# Side-chain swaps in a minibinder against a deazaflavin-dependent oxidoreductase

The target is a deazaflavin-dependent oxidoreductase of the nitroreductase family from Actinomycetes, or possibly one domain of it.

Target sequence: MADLFVKALQLHQFVYERSGGWVGHRLLFGMPTLLLHSVGRKSGKPRTSALTYGRDGARYLVVASKGGAPTSPAWMHNVLAAPTCEIQVGRDRITVVARKVVPGDPEYDRMWATMNAINHGRYSEYQKKTDRPIPVIALTPNR

Starting binder: MSREEVIRVLKRLLRILQSELREVKAEMARQMREHPAELTPEMIRTSNSPVSHYYRGLMAFKAMVEQLISKTEAALRELQ

The predicted pose of the binder on its target:
């Protein structure tokens, strides 16, 4: 059963990547998705993650929730170690600088509310499952 | 990528997606044959049994594949 959910995520990312963004930007429920390209901190190998995103001015927001798991997702650690990275939004490739935003930071509550509006409150449900404060990662275009 | 390369990739993706659709439909049919009492319309809607839960997962996966096929076909129409 969990296998089907993982398979669905992998298929979505595969189609998004392989189509060059022609397919995959919005999927079920209209949720906008970006591809985050990072480099594995230990392996040095390229990694790509398909993530629901929101907007805050010119910035893109993604949530390091890992579905409420007790540990943070690897992509977060990868981009914080090398914060200048590339994202793909639909067919557009954009260089961004990543910044971690945590509960207590002045911008967090606004960004958290934005992301929960997009995914129908699911990130707040995930926060209930873990003692780890779930961060928002702000991705600012680097022009 | 050139327009022609995008069209070729999208056609290959469409074939992959159509194969996925056939496989999930076959699995749904197999589940229905093997577990008819657990997969009545009411049970599918309401039951927490492992079989009913699994079948609802298959339905969701099928819906996603169908949407990907539809979007891929639309992209091909735009390019062609």
């Amino acid at each position: 059963m969990a296998d089907l959910f993982v398979k669905a995520l992998q298929l979505h990312q595969f189609v998004y990547e392989r189509s060059g963004g022609w397919v995959g930007h919005r999927l079920l429920f209209g949720m906008p998705t970006l591809l985050l390209h990072s480099v594995g901190r230990k392996s040095g190998k390229p990694r790509t993650s398909a993530l629901t995103y929101g907007r805050d001015g010119a910035r893109y927001l993604v949530v390091a929730s890992k579905g409420g798991a007790p540990t943070s997702p690897a992509w977060m650690h990868n981009v914080l170690a090398a914060p200048t990275c590339e994202i793909q939004v639909g067919r557009d490739r954009i260089t961004v600088v990543a910044r971690k935003v945590v509960p207590g930071d002045p911008e967090y509550d606004r960004m958290w509310a934005t992301m929960n509006a997009i995914n129908h409150g699911r990130y707040s449900e995930y926060q209930k499952k873990t003692d780890r404060p779930i961060p928002v990662i702000a991705l600012t275009p680097n022009r | 990528m050139s327009r022609e390369e995008v069209i070729r990739v999208l056609k290959r993706l469409l074939r992959i997606l159509q194969s996925e659709l056939r496989e999930v439909k076959a699995e749904m049919a197999r589940q229905m044959r093997e577990h008819p009492a657990e997969l009545t319309p009411e049970m599918i809607r309401t039951s927490n049994s492992p079989v009913s839960h699994y079948y609802r997962g298959l339905m969701a996966f099928k819906a996603m594949v169908e949407q990907l096929i539809s979007k891929t076909e639309a992209a091909l129409r735009e390019l062609q």

All structures and binding effects described here are computed, and none is measured.

## T72F

Taken alone, the T72F design is predicted to bind far less tightly than the starting binder, which serves as the reference, meaning the best design so far. T72, on the binder's third helix, only grazes target V23. With phenylalanine there, the binder has no reliable placement on the target. A large ring may not fit this margin of the interface, and the swap is dropped.

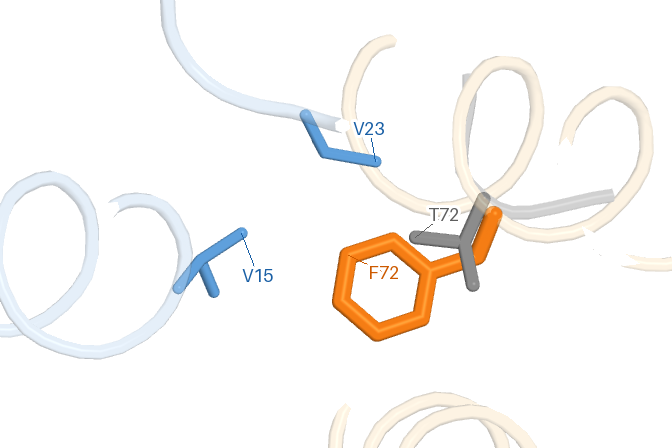
T72F is shown with target V15 and V23, with the old side chain gray, the new one orange and target residues blue. Dashes in these pictures mark polar contacts in a single prediction; the description keeps to bonds found in a majority of the models.

## Q67F + L68Y

The takeaway for Q67F + L68Y is that predicted binding deteriorates. In the reference, binder Q67 rests on target L27 and L28 and hydrogen-bonds to the L28 backbone, while binder L68 sits among target L11, V15 and L27. Phenylalanine cannot make that side-chain hydrogen bond, and tyrosine brings bulk and a hydroxyl to a nonpolar patch. The new complex is uncertain and either swap could be responsible, so neither is kept.

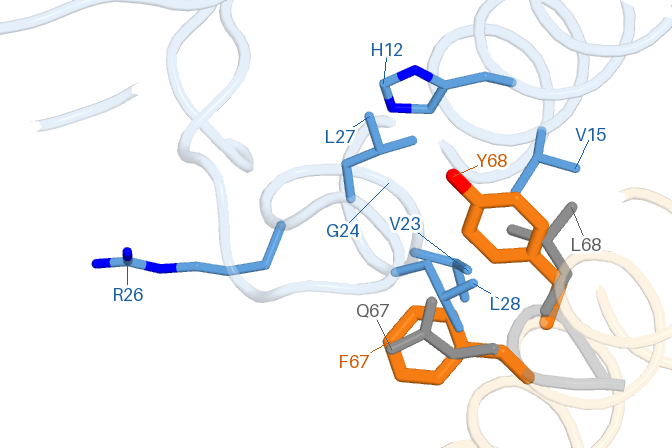
Q67F + L68Y is shown with target H12, V15, V23, G24, R26, L27 and L28.

## F61V

Bearing the F61V swap, the binder is expected to bind less strongly. The ring of F61, on helix 3, spans target K7, A8 and L11, whereas valine meets only target L4. Binder M64 also loses contact with target L11, although binder L17 gains one with target V15. The smaller side chain probably leaves this surface underfilled, and F61 stays.

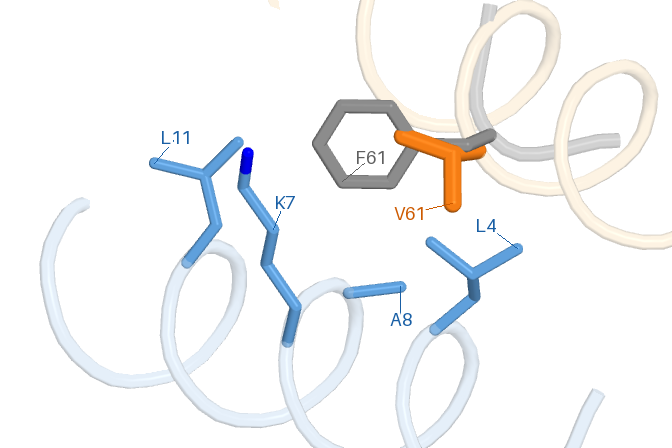
F61V is shown with target L4, K7, A8 and L11.

## V9Y

The binder is altered by V9Y, and its predicted grip is greatly loosened. V9, on helix 1, lies against target R18, while the tyrosine design yields no dependable bound structure. The space between the two helices may be too tight for an aromatic ring. The reference keeps valine.

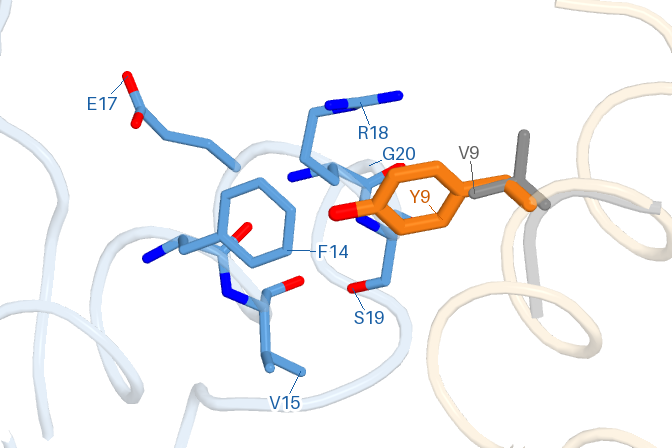
V9Y, overlaid on the reference pose, is shown with target F14, V15, E17, R18, S19 and G20.

## E20D

On its own, E20D is predicted to make the binder hold less tightly than the reference. E20, on helix 1, forms a salt bridge with target K7. Aspartate keeps the charge but is one carbon shorter and less favorable in a helix. Either difference could matter, but the new complex is too uncertain to show which. The swap is set aside.

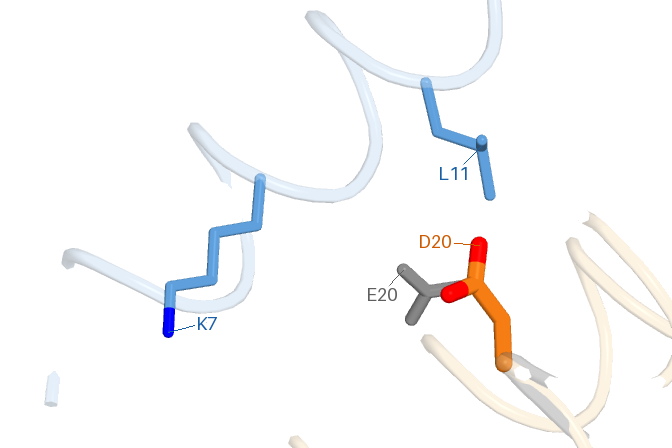
E20D is shown with target K7 and L11.

## Y54F

For Y54F, the upshot is that computed binding deteriorates sharply. Y54, on helix 3, lies against target M1 and L4. Phenylalanine removes only the hydroxyl, yet the binder no longer settles convincingly on the target. The known contacts do not explain so large an effect. Tyrosine remains.

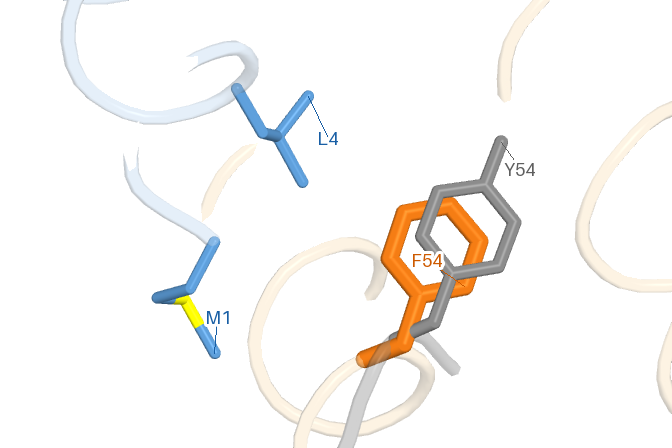
Y54F is shown with target M1 and L4.

## L68R + E78Q

Carrying L68R + E78Q, the binder is predicted to bind far less strongly. On helix 3, L68 occupies the hydrophobic patch of target L11, V15 and L27, while E78 merely brushes target W22. No trustworthy complex emerges for this design. Burying arginine's charge is a plausible cause, though the pair does not isolate it, and both swaps are discarded.

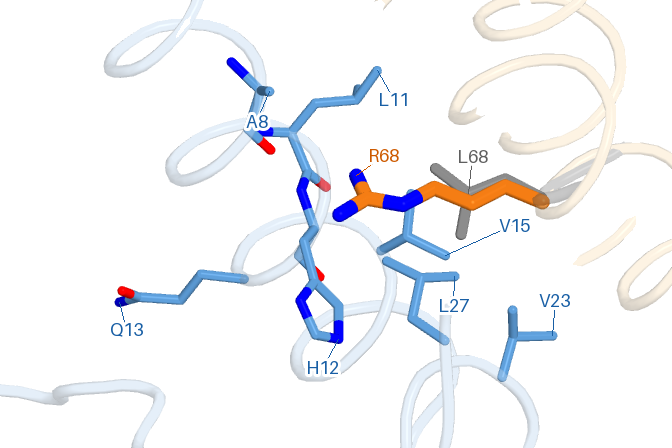
L68R, overlaid on the reference pose, is shown with target residues including L11, H12, V15 and L27.

## H53V + F61H

The binder is changed by H53V + F61H, and its modelled grip becomes much looser. In the reference, helix 3 sets H53 against target M1 and F61 across target K7, A8 and L11. Valine has less reach than histidine, and histidine is smaller and more polar than phenylalanine, so both sites may lose packing. The new contacts cannot be assigned, and the reference is unchanged.

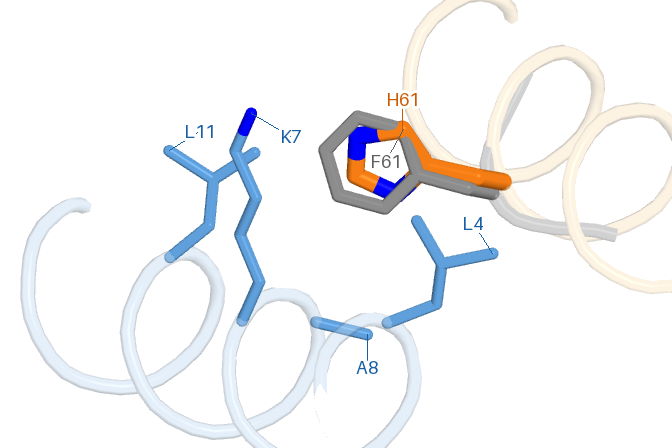
F61H, overlaid on the reference pose, is shown with target L4, K7, A8 and L11.

## L10R

Taken alone, the L10R design is expected to bind far less tightly than the reference. L10, on helix 1, makes only glancing contact with target S19, W22 and V23, and arginine leaves the binding geometry unresolved. A long, charged side chain may disturb either the interface or the packing of the binder's own helices. Leucine is retained.

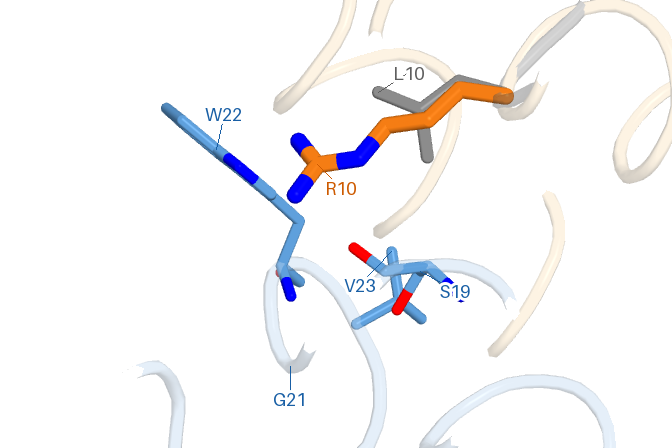
L10R, overlaid on the reference pose, is shown with target S19, G21, W22 and V23.

## L10F + E20Q

The result for L10F + E20Q is that predicted binding deteriorates severely. Phenylalanine adds bulk where binder L10 skims target S19, W22 and V23, and glutamine removes the charge that pairs binder E20 with target K7. Crowding is one possible explanation, but the bound structure is unreliable and the two effects cannot be separated. Neither swap goes forward.

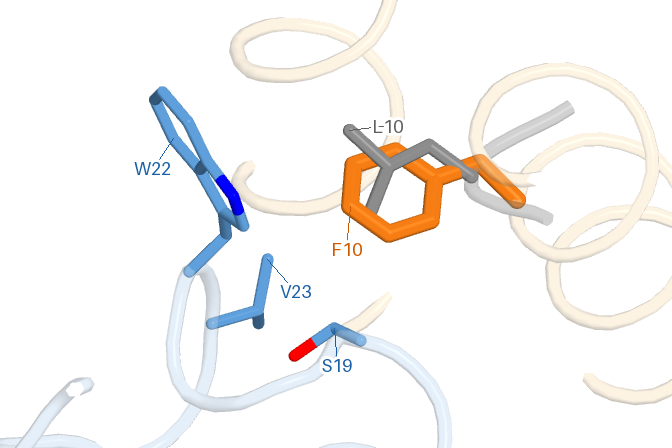
L10F is shown with target S19, W22 and V23.

## E78W

Bearing E78W, the binder is computed to bind less strongly. Near the end of helix 3, E78 hardly reaches target W22, whereas the new tryptophan lies against it. The added contact does not explain the decline, and it shows that more packing need not mean a better design. Glutamate stays.

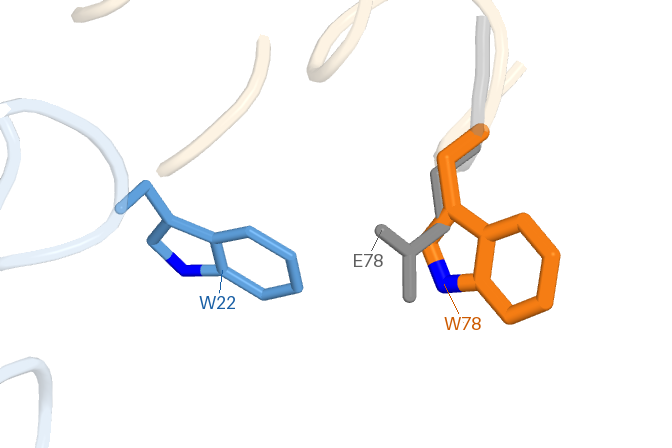
E78W is shown with target W22.

## R12S + L79Y

The binder is altered by R12S + L79Y, which loosens its predicted grip. On helix 1, R12 holds a positive charge close to the positive target R18, and at the end of helix 3, L79 leans on target W22. Serine should remove the repulsion but is a poorer helix former, and tyrosine may fit less well than leucine. With no dependable complex, the cause remains open, and both swaps are dropped.

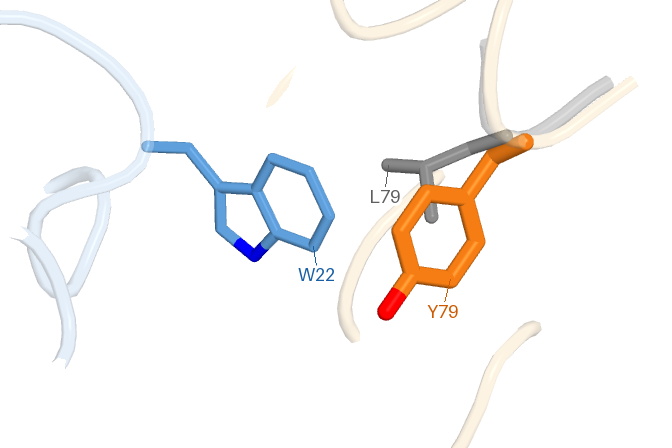
L79Y is shown with target W22.

## R12E

By itself, the R12E design is predicted to bind far more tightly than the reference. Binder R12 faces a like charge in target R18, whereas E12 forms a salt bridge with it. Turning a repulsion into an attraction probably accounts for the size of the gain. This design becomes the reference.

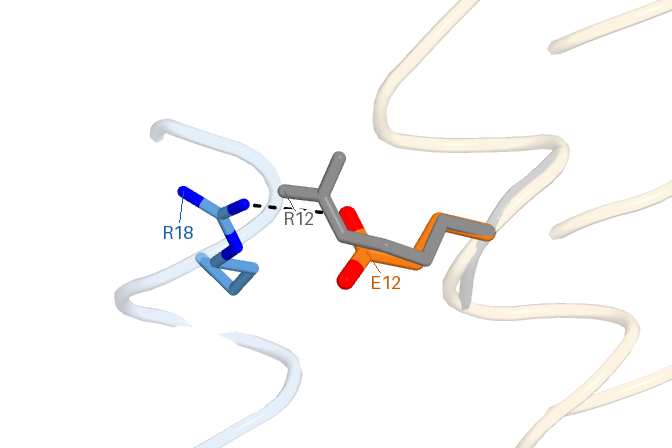
R12E is shown with target R18.

## G57A

The takeaway for G57A is that modelled binding improves. At this helix 3 position, glycine and alanine both just brush target L4, but binder F61, one turn along, now reaches L4 as well. Alanine favors a helix more than glycine does, so it may steady this segment and help seat the ring. The new reference carries R12E + G57A.

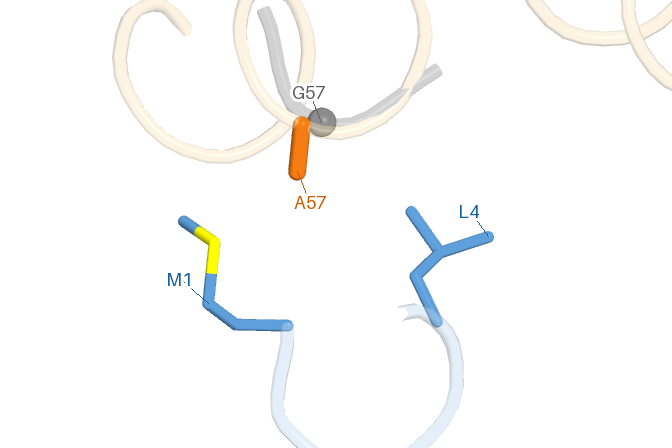
G57A is shown with target M1 and L4.

## E66Q + L68F

With E66Q + L68F on helix 3, the binder is expected to bind less strongly. Position 66 has no lasting target contact before or after. Binder L68 touches target L11, V15 and L27, while F68 touches target H12, V15 and V23. Binder L10, K71 and A75 gain contacts with target S19, V23 and W22, respectively.

On helix 1, however, E12 loses its salt bridge to target R18, and L13 comes away from target R18 and S19. These losses may outweigh the gains, and the pair is not adopted.

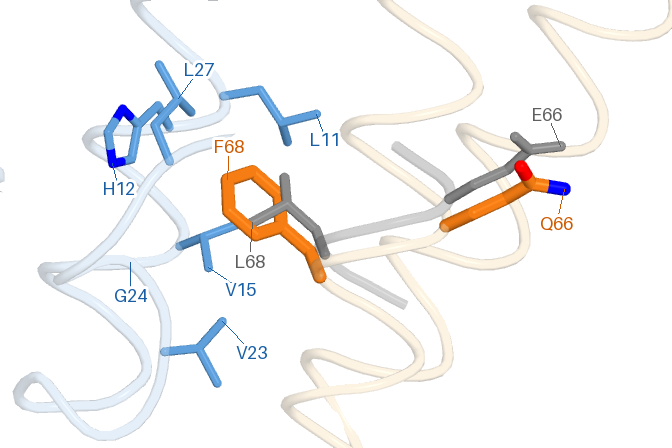
E66Q + L68F is shown with target L11, H12, V15, V23, G24 and L27.

## L68F + K71E

The binder is altered by L68F + K71E, and its predicted grip is tightened. Compared with leucine, F68 gives up target L11, keeps V15 and L27, and adds H12 and V23. One turn along helix 3, K71 only skims target V23 and R26, whereas E71 rests on V23 and hydrogen-bonds to the backbone of target G24. Binder Q67 trades its contacts with target L27 and L28 for a hydrogen bond to the R26 backbone, and binder A75 meets target W22.

Here the salt bridge from binder E12 survives. The value of F68 appears to depend on its partner swap, although neither change is tested alone. Both join R12E + G57A in the reference.

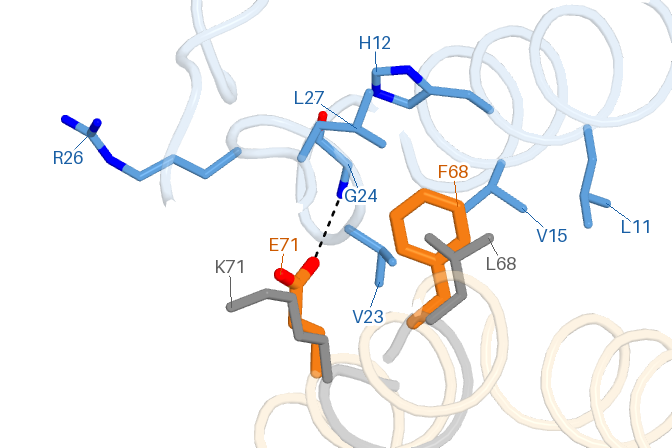
L68F + K71E is shown with target L11, H12, V15, V23, G24, R26 and L27.

## E78V

Taken alone, the E78V design is predicted to bind about as tightly as the reference. In the current reference, binder E78 lies against target W22, and valine scarcely reaches it. This contact therefore seems to contribute little. With no clear gain, E78 is kept.

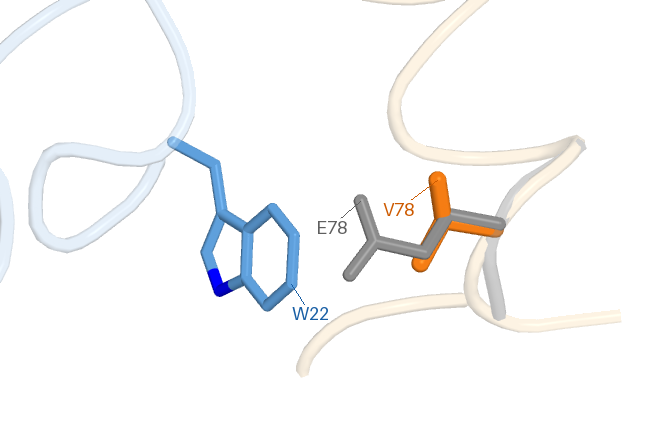
E78V is shown with target W22.

## M1S

For M1S, the upshot is that computed binding holds roughly steady. The binder's M1, in the loop ahead of helix 1, lightly touches target R18, S19 and G20, and serine makes no persistent contact. The terminus probably adds little to the interface, and the reference stands.

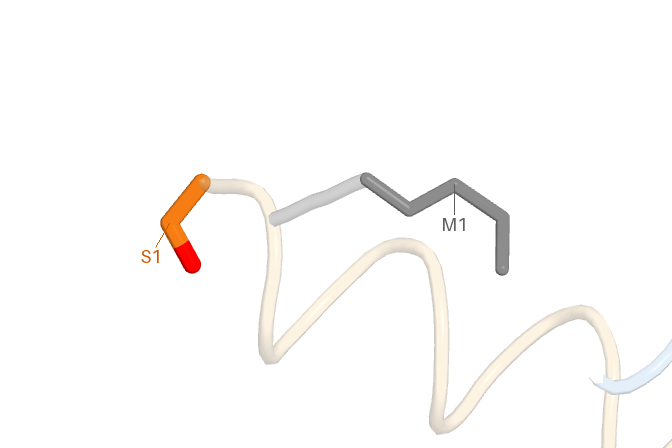
M1S is shown with the earlier binder overlaid on the new pose and no target residue near enough to draw.

## E20N

Bearing E20N, the binder is expected to bind with essentially unchanged strength. Binder E20 forms a salt bridge with target K7, while asparagine only grazes target K7 and L11. The bridge thus appears dispensable here, which cautions against blaming the E20D result on a lost bridge alone. That swap is made in the starting binder, which may be less tolerant of change. The reference retains E20.

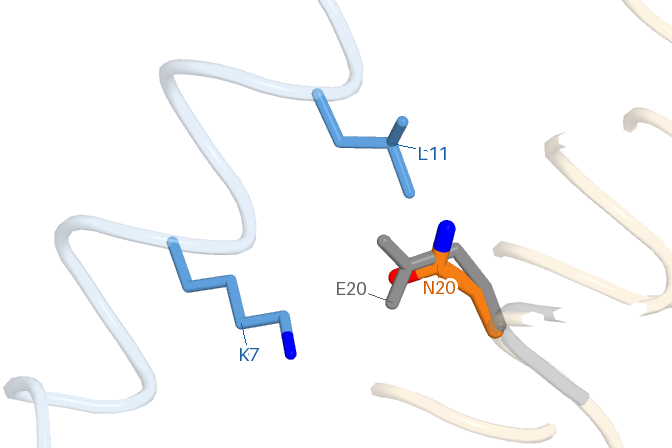
E20N is shown with target K7 and L11.

## R12E + G57A + L68F + K71E

The best design overall carries these four swaps and is predicted to bind far more strongly than the starting binder, with a confidently modelled interface.

Final binder: MSREEVIRVLKELLRILQSELREVKAEMARQMREHPAELTPEMIRTSNSPVSHYYRALMAFKAMVEQFISETEAALRELQ

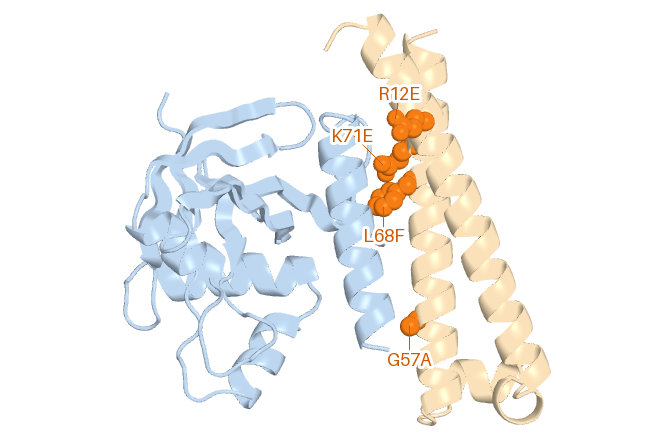
The final complex shows the target in pale blue and the binder in pale orange, with the side chains of R12E + G57A + L68F + K71E as orange spheres.

## What this target wants from a binder

The predictions favor a hydrophobic face spread over two helices. On helix 1, V9, L13, I16 and L17 cover target L11, F14, R18 and S19. On helix 3, Y54, L58, F61 and M64 cover target M1, L4, K7, A8, L11, L27 and L28. Binder V6, A75, E78 and L79 gather around target W22. Many of these positions are untested, but single swaps favor compact valine at 9, tyrosine at 54, helix-forming alanine at 57 and a full aromatic ring at 61.

Around that face, the predictions favor acidic side chains, most clearly glutamate at binder position 12 opposite target R18. Glutamate at 71, which reaches the target backbone, is favored together with phenylalanine at 68. Binder E20 and E23 both pair with target K7, although asparagine serves about as well at 20 in the final design.

The predictions argue against arginine at binder positions 10 and 12, and against the bulky aromatics tried at 9, 72 and 78. Aspartate at 20 is disfavored in the starting binder, and a charge at 68 looks unpromising, though that evidence comes only from a paired swap.